# A nanobody against an archaeal SCP domain-containing protein

The target was an SCP domain-containing protein from Candidatus Woesearchaeota archaeon, possibly a single domain of it: MAFYDSDKHLIPIMMQLIAENVGEKTYDFELARECSRHAVRMSHIGECFSSDAFSFIGVPENVLSEIIFDGDFVGTAEKIVERLLSSPKHRNKIEQYPIIGIGTSVGYGLCGETRLYVVQRFRC

The starting nanobody was: QVQLVESGGGLVQAGGSLRLSCAASGFTISKHSVYWYRQAPGKEREWVAAIRKLLKSIEYADSVKGRFTISRDNAKNTVYLQMNSLKPEDTAVYYCYVTSSEDYWGQGTQVTVSA

Computed backbone of the complex, before any changes:
């Protein structure tokens, strides 16, 4: 059975994985709302890119996407976090900041594959 | 150089068993989540089973629960998919997959289950 639900179902999974592997974070709904807006932008374009391409946002940010295969929605969330933690640039932000917001959007990549787009933003 | 090589596929009668292998080189497979997917002709690739590193769990798709078992042999740097009580509906190309900073796929191994 596949999860076809909104980004709300994936974000608690990602937060749990971050807490268990890095440490507890406080979730910021304002950051998350802005993350969601950028995730939607990326999903409409079909590419990952920094928010700095449009305006200076003043906070650290991670962006990533992952292919969604049928029946593997939970695994997609895990793959996202595993890839972020495997990259020093991304991992350092997750480790350094106590406050996080996460936004997600489902869209198509440039080759027509279904993808989950993820944005994280951080603050002190 | 990272590589995943699947093997162990073949033709088997319904009710039979096969064990697929996914041998890794260029990295230590036990440090990653490992997934099995399959793709039947004319269908989308679908998830079958996983050893999940971060969630510290072994999970199966509902369609294979109780029949398939994923396991790992760290000394051989290999993950297995034991497939028992095979059905014609299990006919597909089976792929192993690992993610880290990049995605790594094997080339696939064909499993054909005859009635």
């Amino acid at each position: 059975m596949a999860f076809y639900d909104s980004d709300k179902h994936l974000i608690p999974i990602m937060m749990q994985l971050i807490a268990e592997n890095v440490g507890e974070k406080t979730y910021d709904f304002e950051l998350a709302r802005e993350c969601s807006r950028h995730a939607v932008r990326m999903s409409h374009i079909g590419e990952c890119f920094s928010s700095d391409a449009f305006s200076f946002i003043g906070v650290p940010e991670n962006v990533l996407s992952e292919i969604i295969f049928d029946g593997d929605f939970v695994g997609t969330a895990e793959k996202i976090v595993e890839r972020l933690l495997s990259s020093p640039k991304h991992r350092n932000k997750i480790e350094q900041y106590p406050i996080i917001g996460i936004g997600t959007s489902v869209g198509y990549g440039l080759c027509g594959e279904t993808r989950l787009y993820v944005v994280q933003r951080f603050r002190c | 150089q990272v590589q995943l090589v699947e093997s162990g596929g073949g033709l088997v009668q319904a009710g039979g068993s096969l064990r697929l292998s996914c041998a890794a080189s260029g990295f230590t497979i036990s440090k990653h989540s490992v997934y099995w997917y399959r793709q039947a002709p004319g269908k989308e690739r679908e998830w079958v089973a996983a050893i999940r590193k971060l969630l510290k769990s072994i999970e199966y798709a509902d369609s294979v629960k109780g029949r398939f078992t994923i396991s790992r042999d760290n000394a051989k740097n290999t993950v297995y998919l034991q497939m028992n009580s095979l059905k014609p509906e299990d006919t597909a190309v089976y792929y192993c997959y690992v993610t880290s900073s990049e995605d790594y796929w094997g080339q696939g191994t064909q499993v054909t289950v005859s009635a």

Residues are numbered sequentially along each chain, without an antibody numbering scheme. All structures and binding outcomes here were computed, and none was measured.

The site centred on a target helix carrying Glu78, Lys79, Val81, Glu82 and Arg83, with Leu17 and the Phe69–Asp72 loop nearby. The binder's CDR1 and CDR2 met the helix glutamates, CDR3 reached Lys79 and Arg83, and framework residues covered the loop. Swaps were always made in the binder.

## Round 1

With p.Arg52Asn + p.Leu54Lys, the design came out far behind in the prediction. In CDR2, Arg52 had formed a salt bridge with target Glu78, while Leu54 lay against target Leu17, Glu78, Val81 and Glu82. The variant could not be placed reliably; lost charge pairing, lost hydrophobic contact or both may explain why.

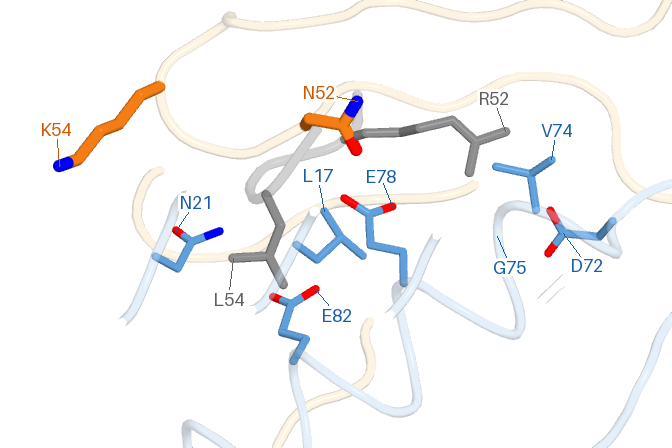
Swaps p.Arg52Asn + p.Leu54Lys, overlaid on the earlier pose near target Leu17, Glu78 and Glu82, with old side chains gray, new ones orange and target residues blue. Here and below, any dashes link polar atoms that lie close in one sampled model; the text goes by what most predictions agree on, which may be fewer bonds.

## Round 2

The pair p.Ser100Asn + p.Ser101Glu left predicted binding about level. Both CDR3 serines had only grazed target Arg83 and Ser86. Asn100 now hydrogen-bonded to target Ser86 and Glu101 rested against target Ser87, but these contacts brought no net benefit, so the starting design stayed.

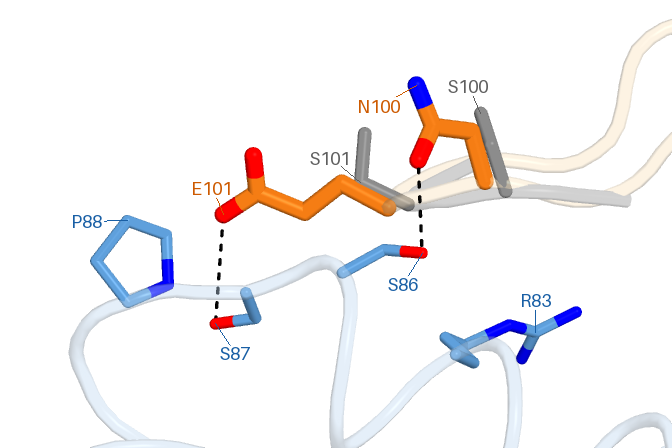
Swaps p.Ser100Asn + p.Ser101Glu beside target Arg83, Ser86 and Ser87.

## Round 3

After p.Leu54Ile, the modelled interface deteriorated sharply, leaving no dependable pose. Isoleucine is as hydrophobic as leucine but branches closer to the backbone. The fit against target Leu17 and Val81, or the backbone hydrogen bond to target Glu78, therefore probably depended on leucine's shape.

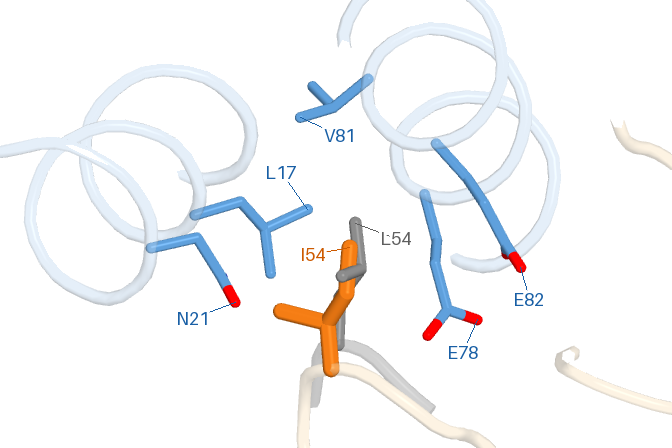
Swap p.Leu54Ile, overlaid on the earlier pose near target Leu17, Glu78 and Val81.

## Round 4

The variant p.Leu55Arg + p.Ser100Asn was predicted to bind far worse, and its placement was uncertain. CDR2's Leu55 had leaned on target Leu17 and Glu78, with a backbone hydrogen bond to the latter. Because Asn100 had been tolerated in round 2, suspicion fell on the long, charged arginine at this partly hydrophobic spot.

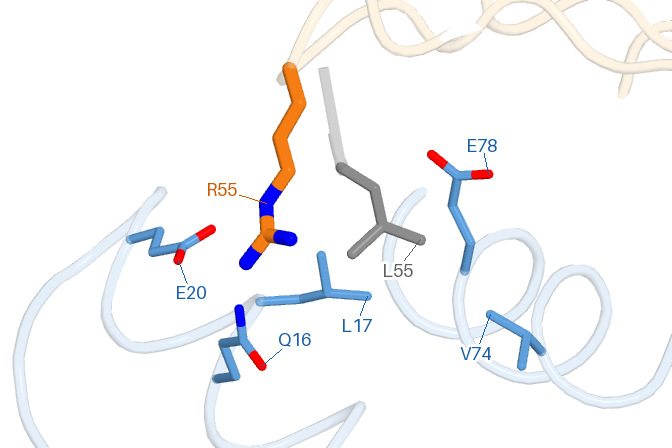
Swap p.Leu55Arg, overlaid on the earlier pose near target Leu17, Val74 and Glu78.

## Round 5

On its own, p.Arg52Leu came out behind in the prediction. No reliable pose emerged, but leucine cannot reproduce arginine's salt bridge to target Glu78. This suggested a need for positive charge, long reach or both.

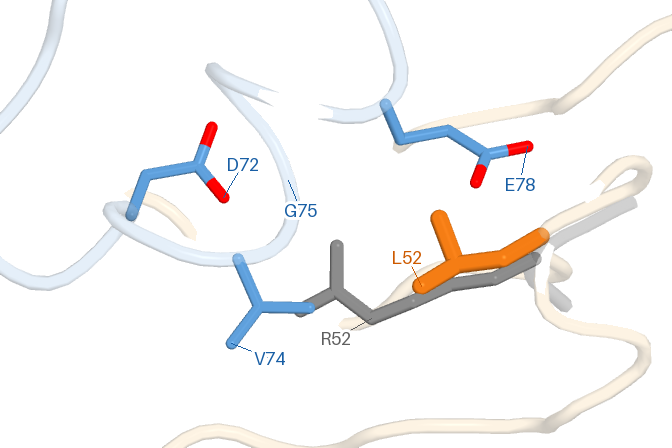
Swap p.Arg52Leu near target Asp72 and Glu78.

## Round 6

Combining p.Leu55Ile + p.Ser101Asp made the modelled interface deteriorate badly, with no trustworthy pose. Isoleucine may have disturbed Leu55's fit against target Leu17 and Glu78. Ser101 had made little contact, though the aspartate's share of the loss could not be separated.

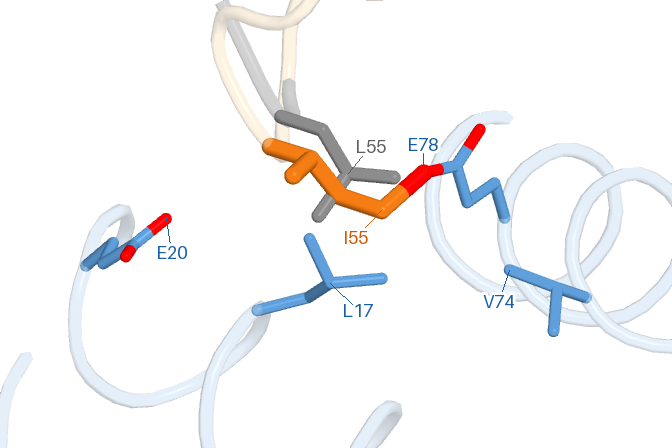
Swap p.Leu55Ile near target Leu17, Val74 and Glu78.

## Round 7

Much worse binding was predicted for p.Arg52Met + p.Leu54Asp, which found no convincing pose. Methionine kept some of arginine's length without its charge, while aspartate put a negative charge where Leu54 had touched target Glu78 and Glu82. Either could have spoiled the fit to this acidic surface.

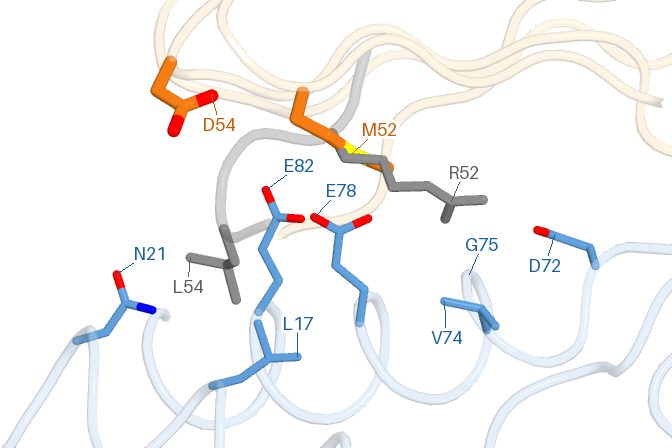
Swaps p.Arg52Met + p.Leu54Asp, overlaid on the earlier pose near target Asp72, Glu78 and Glu82.

## Round 8

The double swap p.Leu54Phe + p.Leu55Phe fell far behind in the prediction and could not be positioned with confidence. Both leucines had touched target Leu17 and Glu78. The rings preserved their hydrophobic character, so bulk or shape was the likelier problem.

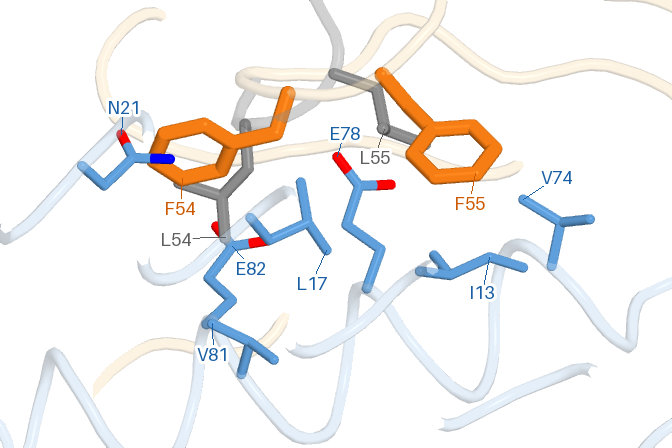
Swaps p.Leu54Phe + p.Leu55Phe, overlaid on the earlier pose near target Leu17, Glu78 and Val81.

## Round 9

With p.Ser33Pro, the nanobody was predicted to bind far worse and had no clear pose. CDR1's Ser33 had hydrogen-bonded to target Glu78 and Glu82, also engaging Glu82 through its backbone. Proline has neither a hydroxyl nor a backbone NH to donate, which plausibly explains the loss.

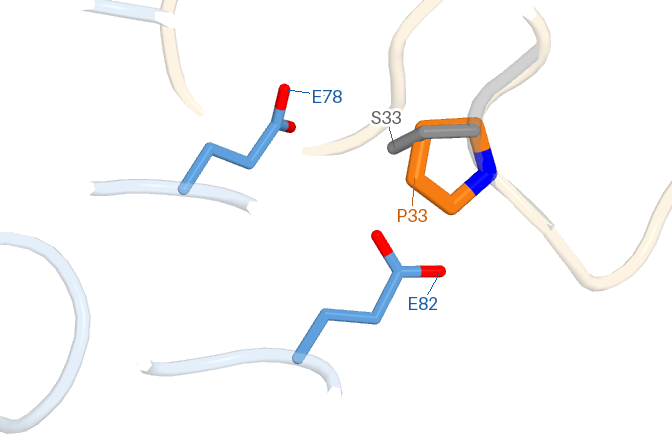
Swap p.Ser33Pro, overlaid on the earlier pose near target Glu78 and Glu82.

## Round 10

With p.Tyr97Glu, the modelled interface improved. CDR3's Tyr97 had hydrogen-bonded to target Glu66 and lain against target Lys79. Glu97 instead formed a salt bridge with that lysine, a charge match that probably drove the gain.

Elsewhere, binder Lys53 settled against target Glu82, and binder Ser101 against target Ser86 and Ser87. Binder Arg52 lost its salt bridge to Glu78 but still touched it, now pairing with target Asp72. This became the best design so far, and Glu97 was carried forward.

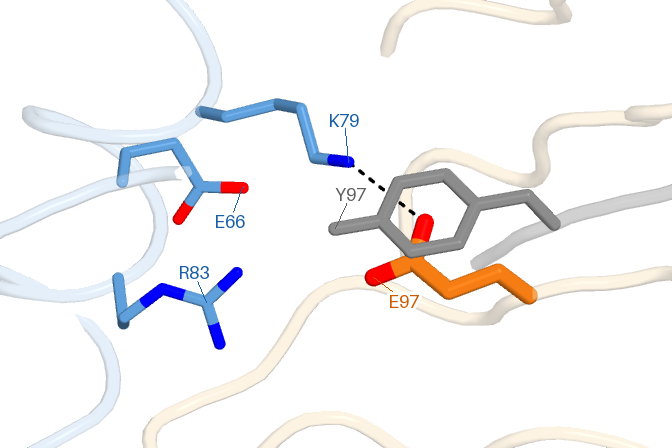
Swap p.Tyr97Glu among target Glu66, Lys79 and Arg83.

## Round 11

Against that design, p.Arg52Tyr came out far behind in the prediction, without a reliable pose. Tyrosine can donate a hydrogen bond but cannot replace the salt bridge to target Asp72, again pointing to arginine's charge or reach.

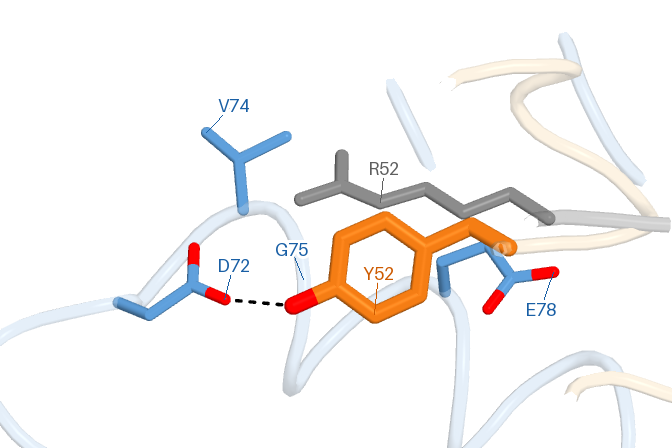
Swap p.Arg52Tyr near target Asp72 and Glu78.

## Round 12

For p.Arg52Tyr + p.Ser101Ala, the modelled interface deteriorated greatly and the pose was unresolved. Alanine removed the hydroxyl of a residue lying against target Ser86 and Ser87. Since Tyr52 alone had already caused a large loss, this said little about Ala101.

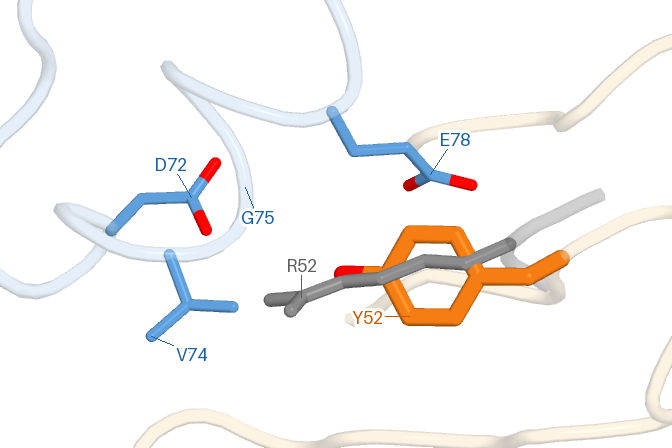
Swap p.Arg52Tyr, overlaid on the earlier pose near target Asp72 and Glu78.

## Round 13

The combination p.Arg52Phe + p.Glu102Phe was predicted to bind much worse, with no credible placement. CDR3's Glu102 had hydrogen-bonded to target Arg83 through the backbone. Losing Arg52's pairing with target Asp72 was a likely cause, although Phe102 may have contributed.

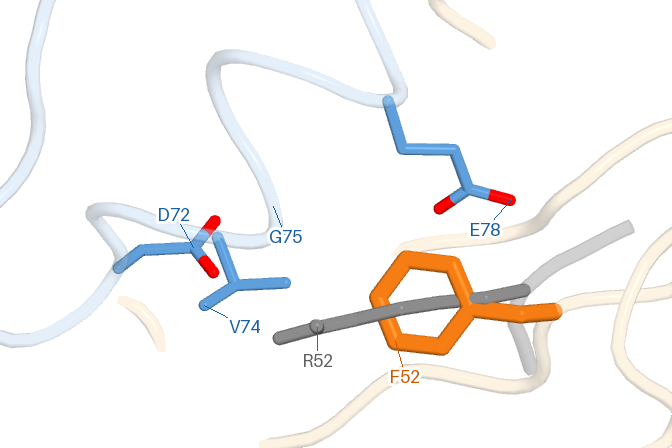
Swap p.Arg52Phe, overlaid on the earlier pose near target Asp72 and Glu78.

## Round 14

Introducing p.Leu54Gln + p.Ser100Asp put the design far behind in the prediction and left its pose in doubt. Leu54 had nestled against target Glu78, Val81 and Glu82, and Ser100 had a backbone hydrogen bond to target Arg83. Polar glutamine plausibly fitted poorly in leucine's place, but neither swap was tested alone.

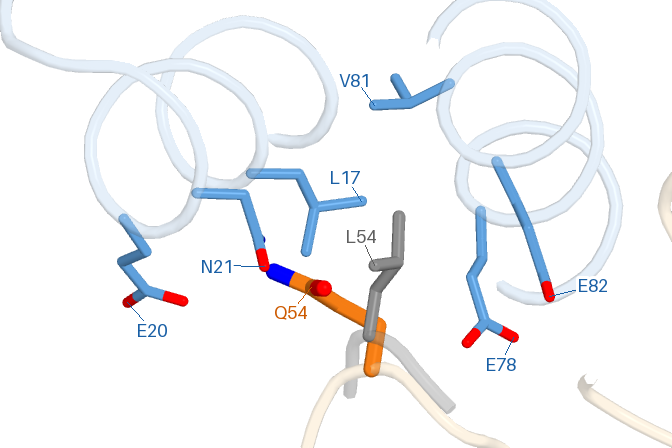
Swap p.Leu54Gln, overlaid on the earlier pose near target Glu78, Val81 and Glu82.

## Round 15

With p.Leu55Phe + p.Ser101Lys, the design was predicted to bind worse. Phe55 kept leucine's contacts with target Leu17 and Glu78 and also reached target Ile13 and Val74. Lys101 touched target Ser86 but lost Ser87. The contacts did not clearly explain the decline.

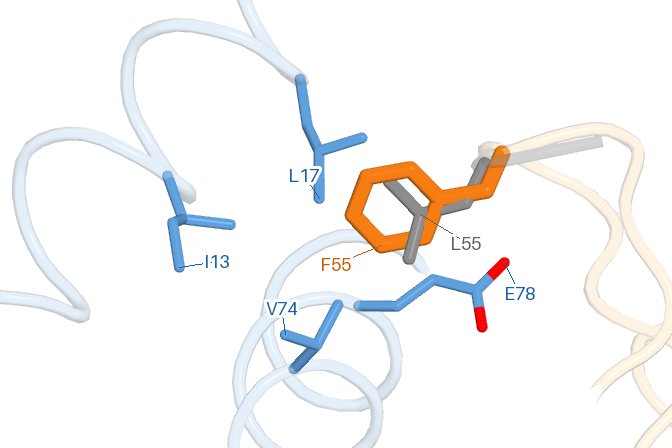
Swap p.Leu55Phe among target Ile13, Leu17, Val74 and Glu78.

## Round 16

The pair p.Thr99Val + p.Ser101Ala came out ahead in the prediction, and both swaps were kept. In CDR3, Thr99 had lain against target Lys79 and Glu82; Val99 also reached target Arg83. Valine replaces threonine's hydroxyl with a methyl, which may suit the hydrocarbon stems of those charged residues.

Ala101 retained serine's contacts with target Ser86 and Ser87. The gain came despite binder Glu97 now sitting near the like-charged target Glu66, and neither swap could be credited alone.

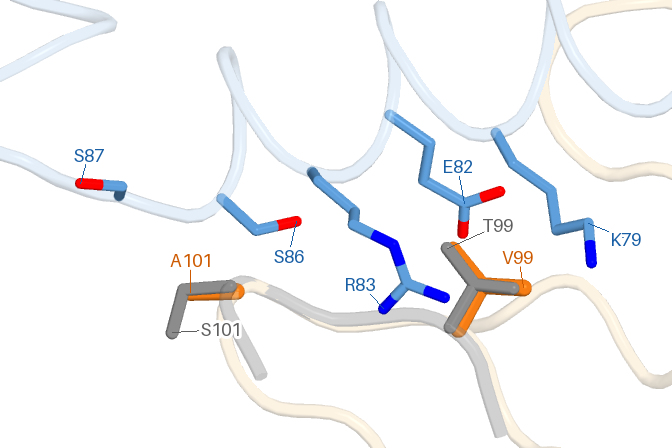
Swaps p.Thr99Val + p.Ser101Ala beside target Lys79, Glu82, Arg83, Ser86 and Ser87.

## The final design

The best design overall carried p.Tyr97Glu + p.Thr99Val + p.Ser101Ala. It was predicted to bind far better than the start, with moderate confidence in the interface.

Its sequence was: QVQLVESGGGLVQAGGSLRLSCAASGFTISKHSVYWYRQAPGKEREWVAAIRKLLKSIEYADSVKGRFTISRDNAKNTVYLQMNSLKPEDTAVYYCEVVSAEDYWGQGTQVTVSA

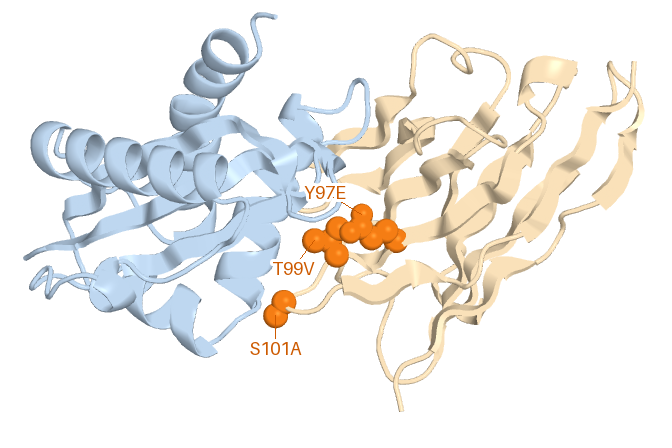
The final complex, with the target pale blue, the binder pale orange and side chains that differ from the start as orange spheres.

## What this target wants from a binder

The predictions favored keeping the binder's grip around target Glu78: hydrogen-bonding Ser33, positively charged Arg52 near target Asp72, and Leu54 and Leu55 against target Leu17. Support was firmest for positions 33, 52 and 54, where lone swaps lost ground; Leu55 was only changed alongside other residues. Binder Tyr37, Arg45, Trp47 and Trp105 covered the target's Phe69–Asp72 loop but were never varied.

In CDR3, the predictions favored acidic Glu97, which finally paired with target Lys79 and Arg83, and the small nonpolar combination of Val99 and Ala101. They argued against proline at 33, uncharged residues at 52, and replacing either CDR2 leucine, even with isoleucine.